The target is a 2-hydroxyacyl-CoA dehydratase from Gammaproteobacteria: MRYNQVRDLVAWAADFHGRMARQFSDTAKEAESERLQMALDYLASEELRMKTGLEDALADDSEHQKVLNTWFDDASDFPQPPELERLAQYATYDSIDAAMNVSVEAHNALQRLYAYRAEKAAIPESADFFNALAEGHEAEVRRIVSQFEEFSDL

The starting binder is a nanobody (VHH), numbered sequentially along its chain: QVQLVESGGGLVQAGGSLRLSCAASGFTDSIYAMGWYRQAPGKEREFVAAINLIFGFTYYADSVKGRFTISRDNAKNTVYLQMNSLKPEDTAVYYCAVSRSTEAGNEEKYDYWGQGTQVTVSS

Backbone model:
């Protein structure tokens, strides 16, 4: 009996990004600093783009259906690692550095998750898919760090 | 300001190949997707191909699958459309488009459009 498919991991990840976007957006509404508000709005927007990128891959007419229908081999495998769920717990951010650090930590954790799944993939198409996700998160970390250097100069 | 510069169009024999380029500049925010649309005389503009710049996932119209390949160079904010096995039916003005919104294949979500480049495929 199989417990989870790759689509379940991708659906969870899309929801994770939505939750992170909400946390950043809600905190931005209460930010007393214009710089903090701008930083949080940027992060919220980035998380929504991540969410949508995954949702597009899940679409019924997506070319990823073969990969998405693949089963995880171990019944004890969870597509929802506890460290990522802890990061997605609702919180407020009172500094630019705190917001950046949480975002970078989340994307690095996702990168490690996807790199692990690429290594364990049973078919080349799944490895390619997870490597694409991992590379996307590596690029996102670089983008966040570069953008926050600009916020710091303000 | 925001600019989209298309290149690579021209005249080619049926069965031939062309490579279109689109370079995006002046964007300060992240770009979600870049894509190619085309319009033949007397026809509605139609989707050709798009690439998600977050994960690099690609999307193709059925009429070009297997013949066209979209790719990117994130270091230059540039996308390419490699068009192989060209047919006279591929004759059109090809437009590059940028989406800063969330749906790669939805034409209504493309915020910026290039001037277009002519592709003519002779029989």
């Amino acid at each position: 009996m199989r417990y989870n498919q790759v689509r379940d991991l991708v659906a969870w990840a899309a929801d994770f990004h939505g939750r992170m976007a909400r946390q950043f957006s809600d905190t931005a509404k209460e930010a007393e600093s214009e710089r903090l508000q701008m930083a949080l709005d940027y992060l919220a927007s980035e998380e929504l783009r991540m969410k949508t990128g995954l949702e597009d891959a899940l679409a019924d007419d997506s070319e990823h259906q073969k990969v998405l229908n693949t089963w995880f081999d171990d019944a004890s495998d969870f597509p929802q690692p506890p460290e990522l769920e802890r990061l997605a717990q609702y919180a407020t951010y009172d500094s630019i550095d705190a917001a950046m650090n949480v975002s970078v930590e989340a994307h690095n954790a996702l990168q490690r998750l996807y790199a692990y799944r690429a290594e364990k993939a049973a078919i080349p198409e799944s490895a390619d898919f997870f490597n694409a996700l991992a590379e996307g998160h590596e690029a996102e970390v670089r983008r966040i760090v570069s953008q926050f250097e600009e916020f710091s100069d303000l | 300001q925001v600019q989209l510069v298309e290149s690579g169009g021209g005249l080619v024999q049926a069965g031939g190949s062309l490579r279109l380029s689109c370079a995006a500049s002046g964007f300060t925010d992240s770009i979600y997707a870049m894509g190619w649309y085309r319009q033949a005389p007397g026809k509605e503009r139609e989707f050709v191909a798009a690439i998600n710049l977050i994960f690099g996932f690609t999307y193709y119209a059925d009429s070009v699958k297997g013949r066209f390949t979209i790719s990117r160079d994130n270091a230059k904010n540039t996308v390419y459309l490699q068009m192989n096995s060209l047919k006279p039916e591929d004759t059109a003005v090809y437009y590059c488009a940028v989406s800063r919104s969330t749906e790669a294949g939805n034409e209504e979500k493309y915020d910026y459009w290039g001037q277009g480049t002519q592709v003519t495929v002779s029989s």

The site spans helical target residues from Glu46 to Ala57 and Phe129 to His137, plus a loop from Asp60 to His64. Initially, the binder's CDR1 loop sets Ser30 against target Glu46 and Arg49, and Tyr32 against Arg49, Thr52, Gly53 and Asp56. In CDR2, Ile54, Phe55 and Phe57 cover a largely nonpolar patch that includes target Met50, Leu54, Phe129 and Leu133. All structures and binding effects here are computed predictions, not laboratory measurements.

What happens when the starting design takes T28S, S30K, Y32M and F57M?

Predicted affinity falls sharply, and the mutant has no reliable pose. Binder Thr28 had no stable contact, but Ser30 and Tyr32 supplied hydrogen bonds, and Phe57 lay against target His64, Phe129 and Leu133. Flexible methionines may be poor substitutes for flat rings.

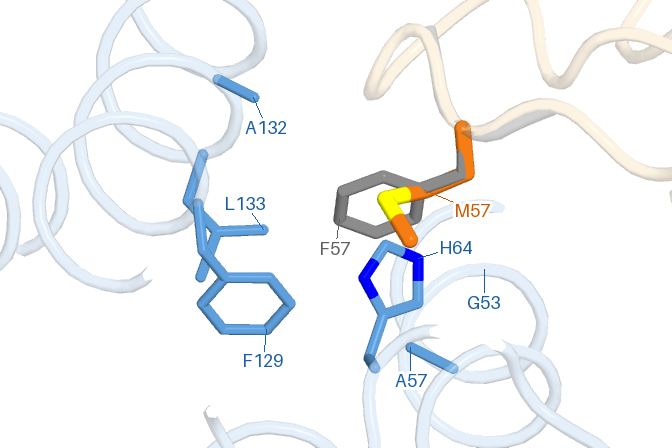
F57M is overlaid on the earlier pose near target His64, Phe129 and Leu133, with the old side chain gray, the new one orange and target residues blue. Only one of the repeated predictions is pictured each time, with dashes for its possible hydrogen bonds; the discussion ignores those that don't recur across predictions.

How does a mutant with Y32F, F55N, Y59L and A104T fare?

Predicted binding is greatly reduced, leaving the pose uncertain. Binder Tyr59 and Ala104 only grazed the target. Likelier causes are the lost Tyr32 hydroxyl, suited to bonding target Asp56, and a polar asparagine where Phe55 covered target Met50, Leu54 and Leu133.

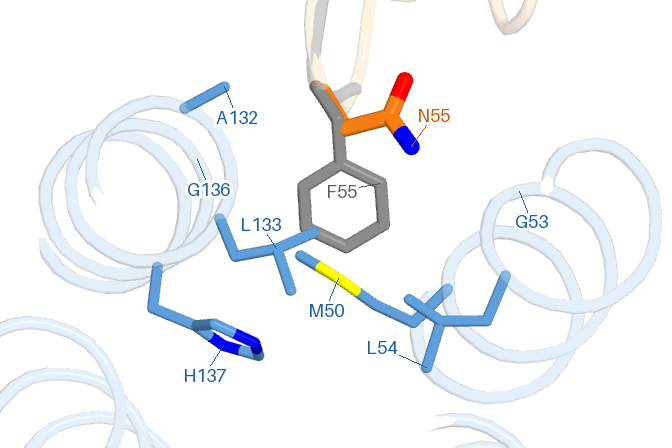
F55N is overlaid on the earlier pose beside target Met50, Leu54 and Leu133.

What follows from N52Y, F55L, F57M and A104N?

Predicted affinity decreases, with no dependable placement. Binder Asn52 and Ala104 were marginal contacts, while both phenylalanines were central. Leucine and methionine remain nonpolar, hinting that the patch needs ring shape as well as hydrophobicity.

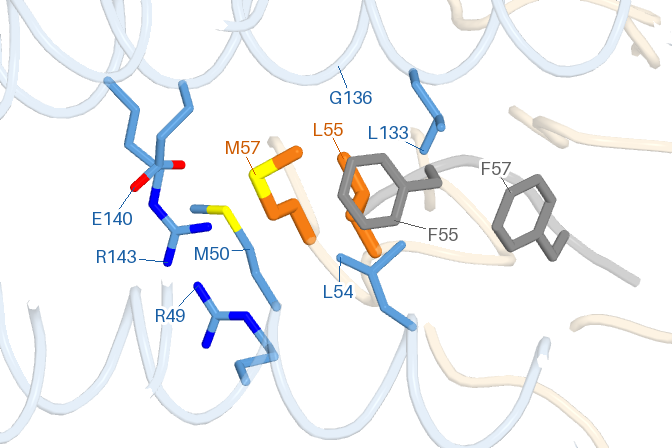
F55L and F57M appear with target Met50, Leu54 and Leu133.

Do S30D, Y32H and Y59I help or hurt?

They reduce predicted binding, and the new contacts cannot be trusted. Binder Ser30 hydrogen-bonded to target Glu46, which could repel an aspartate, and histidine offers less packing surface than Tyr32 did.

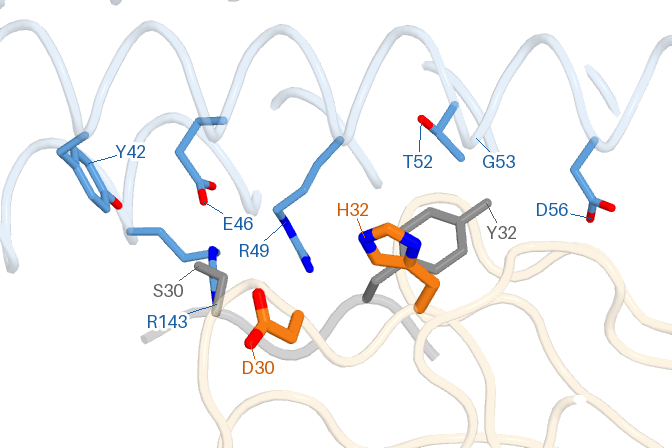
Y32H and S30D appear with target Glu46, Arg49 and Asp56.

What is the effect of S30L, F55K, F57P and Y59L?

Predicted affinity drops steeply, and no convincing pose emerges. Lysine brings charge to where binder Phe55 met target Leu54 and Leu133, while proline removes the Phe57 ring and constrains the backbone. Either could spoil the nonpolar packing.

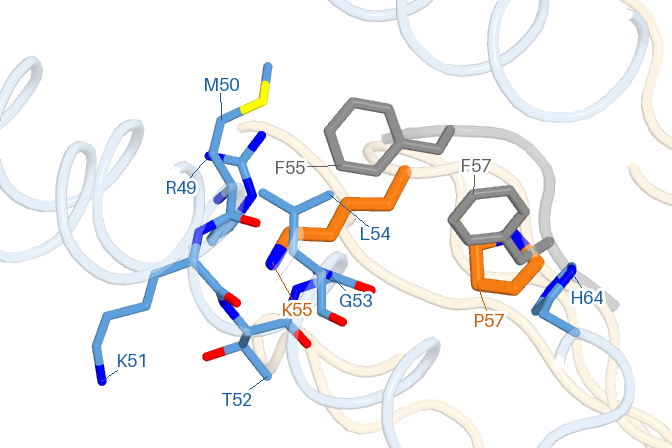
F55K and F57P are overlaid on the earlier pose near target Met50, Leu54 and His64.

Where do T28R, F55I and F57Y take the design?

Predicted binding is much reduced, and the pose is unresolved. Branched isoleucine may not fill the space of binder Phe55, and tyrosine adds a hydroxyl that may be unwelcome near target Phe129 and Leu133. The new arginine could also contribute.

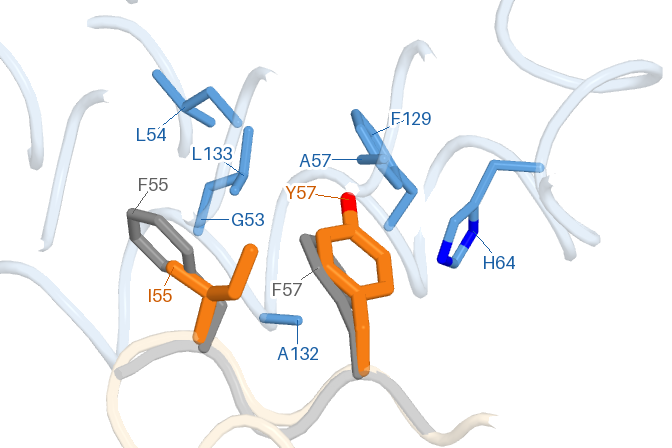
F55I and F57Y are overlaid on the earlier pose near target Leu54, Phe129 and Leu133.

What about S30F, I54F, F55L and A104M?

There is a large fall in predicted affinity, without a reliable pose. The binder loses the Ser30 hydroxyl near target Glu46 and Arg49, as well as the Phe55 ring. A new ring at neighboring position 54 apparently does not compensate.

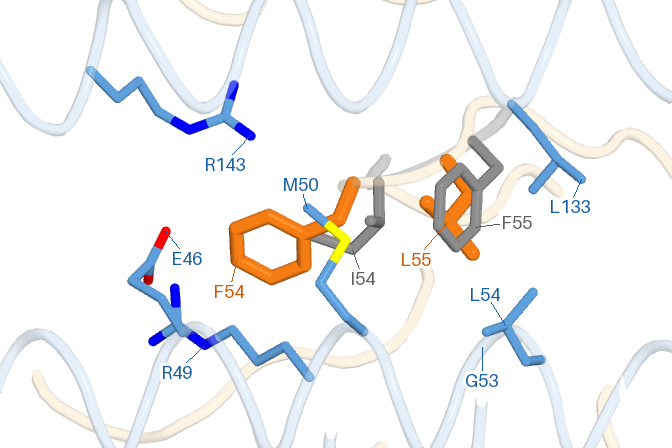
F55L and I54F appear with target Arg49, Met50 and Leu133.

How does the binder respond to Y32L, I54L and F55K?

Its predicted affinity decreases greatly, and its placement becomes uncertain. I54L is chemically mild. More probably, the cost comes from losing the Tyr32 hydrogen bond to target Asp56 and facing the nonpolar patch with lysine.

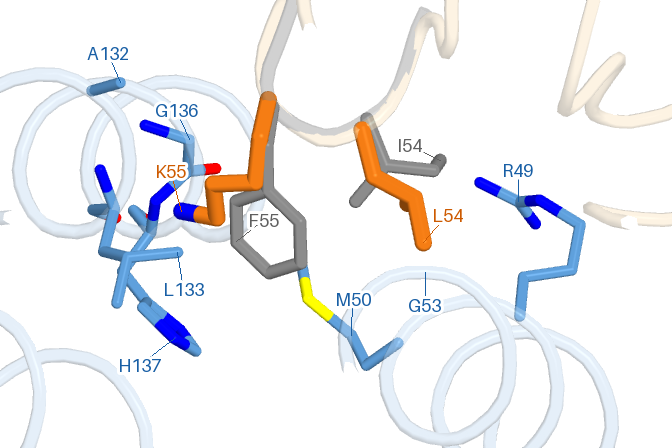
F55K and I54L are overlaid on the earlier pose beside target Arg49, Met50 and Leu133.

What comes of L53W, I54P, S101G and G105R?

Predicted binding is improved, and this mutant becomes the current lead. In CDR3, Arg105 forms a salt bridge with target Asp61, where glycine had no lasting contact. Binder Pro54 keeps the packing on target Arg49 but leaves Met50, while Trp53 and Gly101 make no consistent contact. Binder Tyr32 gains a hydrogen bond to the target's Thr52 backbone, and Ser30 loses its bond to Glu46. Reaching the acidic loop is a plausible benefit, though no replacement is tested alone.

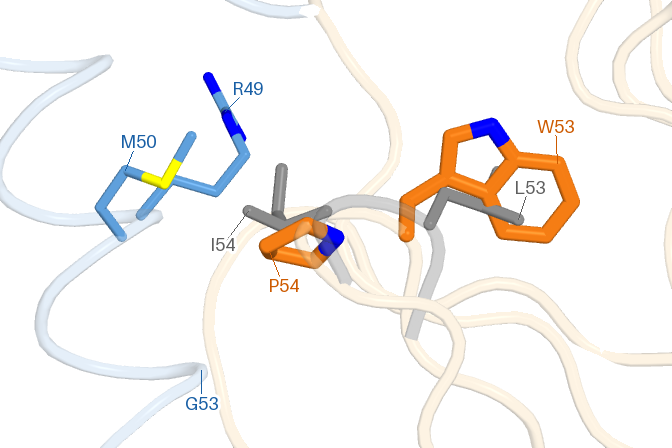
I54P and L53W appear with target Arg49, Met50 and Gly53.

What do N52I, T102S and A104P do to the current lead?

Predicted affinity rises substantially, so these replacements are carried forward too. Binder Ile52 now rests on target Gly53, and Pro104 on Asp56, where their predecessors made only glancing contact. Ser102 brushes the target much as threonine did. Isoleucine may suit the helix surface that glycine leaves exposed, and proline may steady CDR3.

Elsewhere, binder Phe55 trades target Gly53 for His137, and binder Tyr59 hydrogen-bonds to the Ala57 backbone and leans on Asp60. Binder Arg105 gives up Asp61; in the new lead it forms salt bridges with target Asp60 and Glu63 and a hydrogen bond with Ser62.

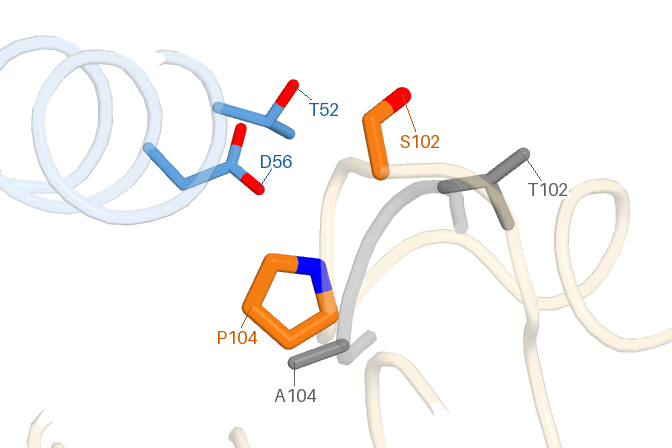
T102S and A104P appear with target Thr52 and Asp56.

How do S30V, I31A, P54F and R105M compare with the current lead?

Predicted binding is strongly reduced. Binder Phe54 spreads over target Glu46, Arg49, Met50 and Arg143, and the Val30 backbone bonds to Arg49. However, Met105 cannot form salt bridges, and binder Ile52 loses its packing on target Gly53. These losses seem to outweigh the added contact.

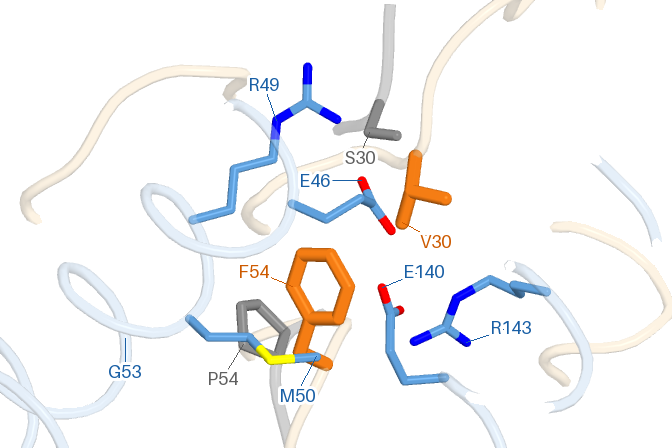
P54F and S30V appear with target Glu46, Arg49, Met50 and Arg143.

What if the current lead takes S30P, F55K and S102F?

Predicted affinity falls a long way, with no trustworthy pose. Binder Phe55 had covered target Met50, Leu54, Leu133, Gly136 and His137. Burying lysine there is probably costly, although proline in CDR1 or extra bulk in CDR3 may share the blame.

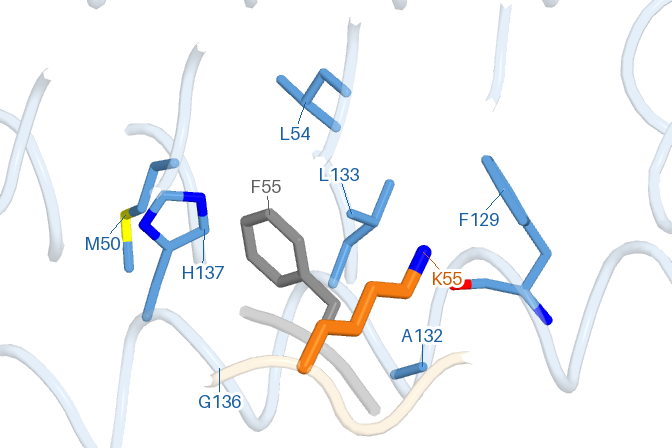
F55K is overlaid on the earlier pose near target Met50, Leu133 and His137.

What results from S30G, I31T and R105E?

Predicted affinity decreases markedly, and the binder adopts a different pose. Its residues 30 and 31 move from target Arg49 to the vicinity of His64, and Glu105 finds no steady partner. Repulsion from target Asp60 and Glu63 could explain why the old arrangement is abandoned.

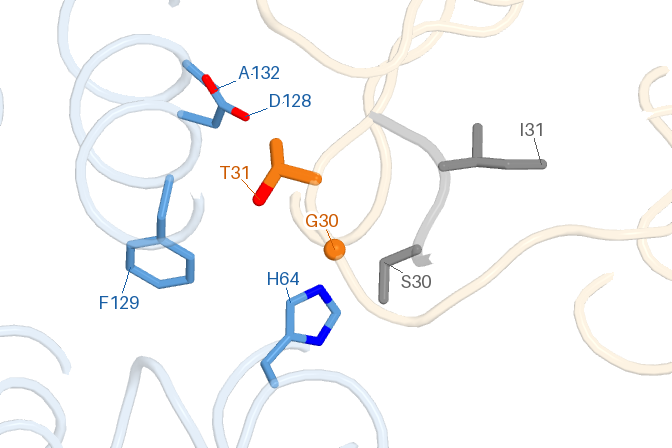
S30G and I31T appear near target His64, Asp128 and Phe129, with the old binder overlaid on the new pose.

How does the combination I52N, W53L, P54I and R105Y perform?

Predicted binding is heavily reduced. Binder positions 52 to 54 revert to their starting residues: Ile54 regains target Met50, but Asn52 only skims Gly53. Binder Tyr105 fails to hold the acidic loop, and Tyr59 loses its bond to target Ala57. The effects of the reversions and the lost charge cannot be separated.

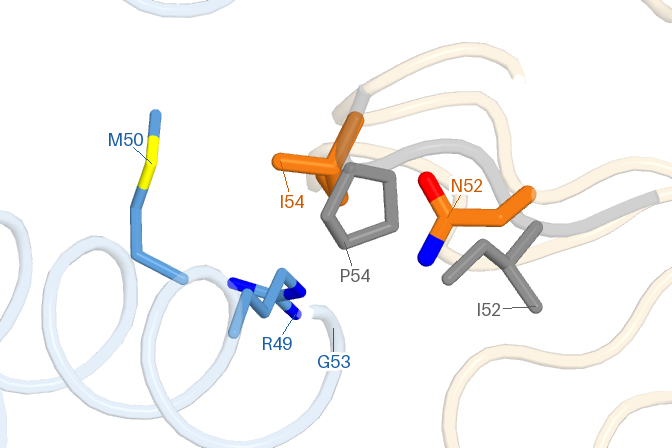
P54I and I52N appear with target Arg49, Met50 and Gly53.

What do Y32H, F55V, F57D and T58L bring?

They bring a large decrease in predicted affinity and an uncertain pose. Binder Thr58 was peripheral, but the aromatic residues were central. Valine is probably too small to stand in for Phe55, and aspartate would put charge against target Phe129 and Leu133.

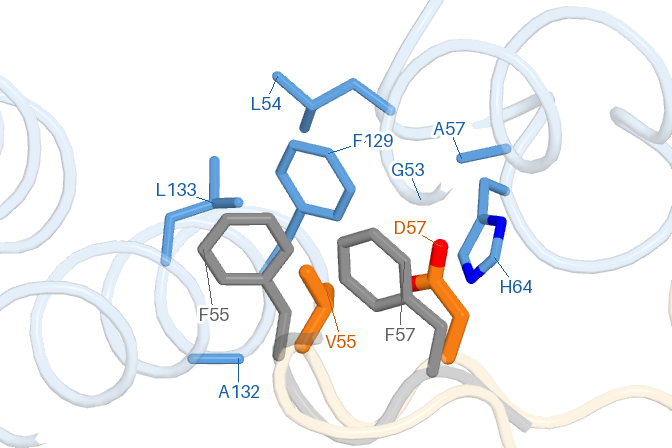
F55V and F57D are overlaid on the earlier pose near target Leu54, Phe129 and Leu133.

Which way do I31P, Y32H, P54K and P104L move the design?

Predicted affinity falls sharply as the pose shifts. Binder Lys54 gains salt bridges with target Glu46 and Glu140 but sits near the like-charged Arg143. Binder His32 still bonds to target Asp56 yet loses Gly53 and the Thr52 backbone bond. Binder Leu104 hardly reaches Asp56, and Tyr59 loses its hold on target Ala57 and Asp60. The new salt bridges apparently cannot repay a looser fit.

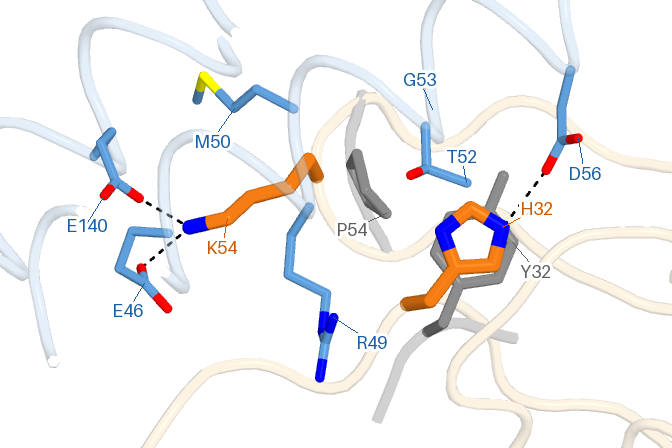
Y32H and P54K appear with target Glu46, Thr52, Asp56 and Glu140.

What happens with I52S, P54W and T58Y?

Predicted binding is greatly reduced. Binder Trp54 reaches target Glu46, Met50, Glu140 and Arg143 in place of Arg49, and binder Tyr58 settles against Glu63 and His64. Yet the small Ser52 loses target Gly53, and binder Tyr59 again loses its bond to Ala57, suggesting that bulk at the edges cannot replace a close central fit.

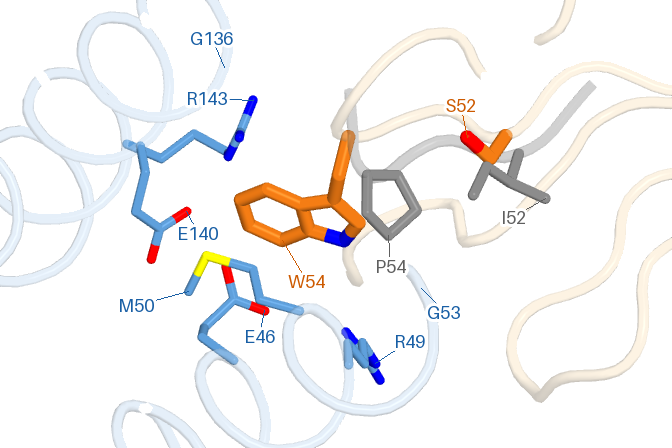
P54W and I52S appear with target Glu46, Met50, Gly53 and Arg143.

The best design overall carries N52I, L53W, I54P, S101G, T102S, A104P and G105R, with a confidently modelled interface and predicted binding far better than at the start: QVQLVESGGGLVQAGGSLRLSCAASGFTDSIYAMGWYRQAPGKEREFVAAIIWPFGFTYYADSVKGRFTISRDNAKNTVYLQMNSLKPEDTAVYYCAVSRGSEPRNEEKYDYWGQGTQVTVSS

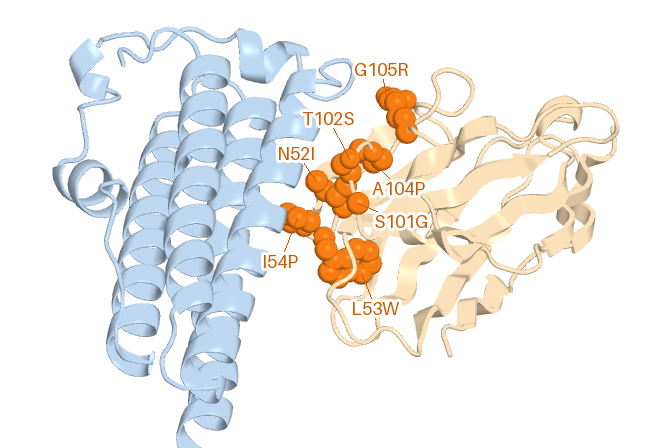
The final complex shows the target in pale blue and the binder in pale orange, with side chains that differ from the start as orange spheres.

Against this target, the predictions favor an aromatic core. Binder Phe55 and Phe57 cover the nonpolar patch around target Leu54, Phe129 and Leu133, while binder Tyr32 both packs and hydrogen-bonds near Thr52 and Asp56. Every mutant that replaces any of these fares worse, though always alongside other changes.

Around that core, the favored binder has a nonpolar Ile52 against target Gly53, compact prolines at 54 and 104 against target Arg49 and Asp56, and Tyr59 bonded to the target's Ala57 backbone. Positive charge suits the acidic loop, where binder Arg105 pairs with Asp60 and Glu63, and framework Lys65 with Glu63. These preferences are inferred from grouped replacements. The predictions argue against charged or smaller residues in the aromatic core, against removing or reversing the charge at binder position 105, and against large residues at position 54 when their new contacts come with losses at the center.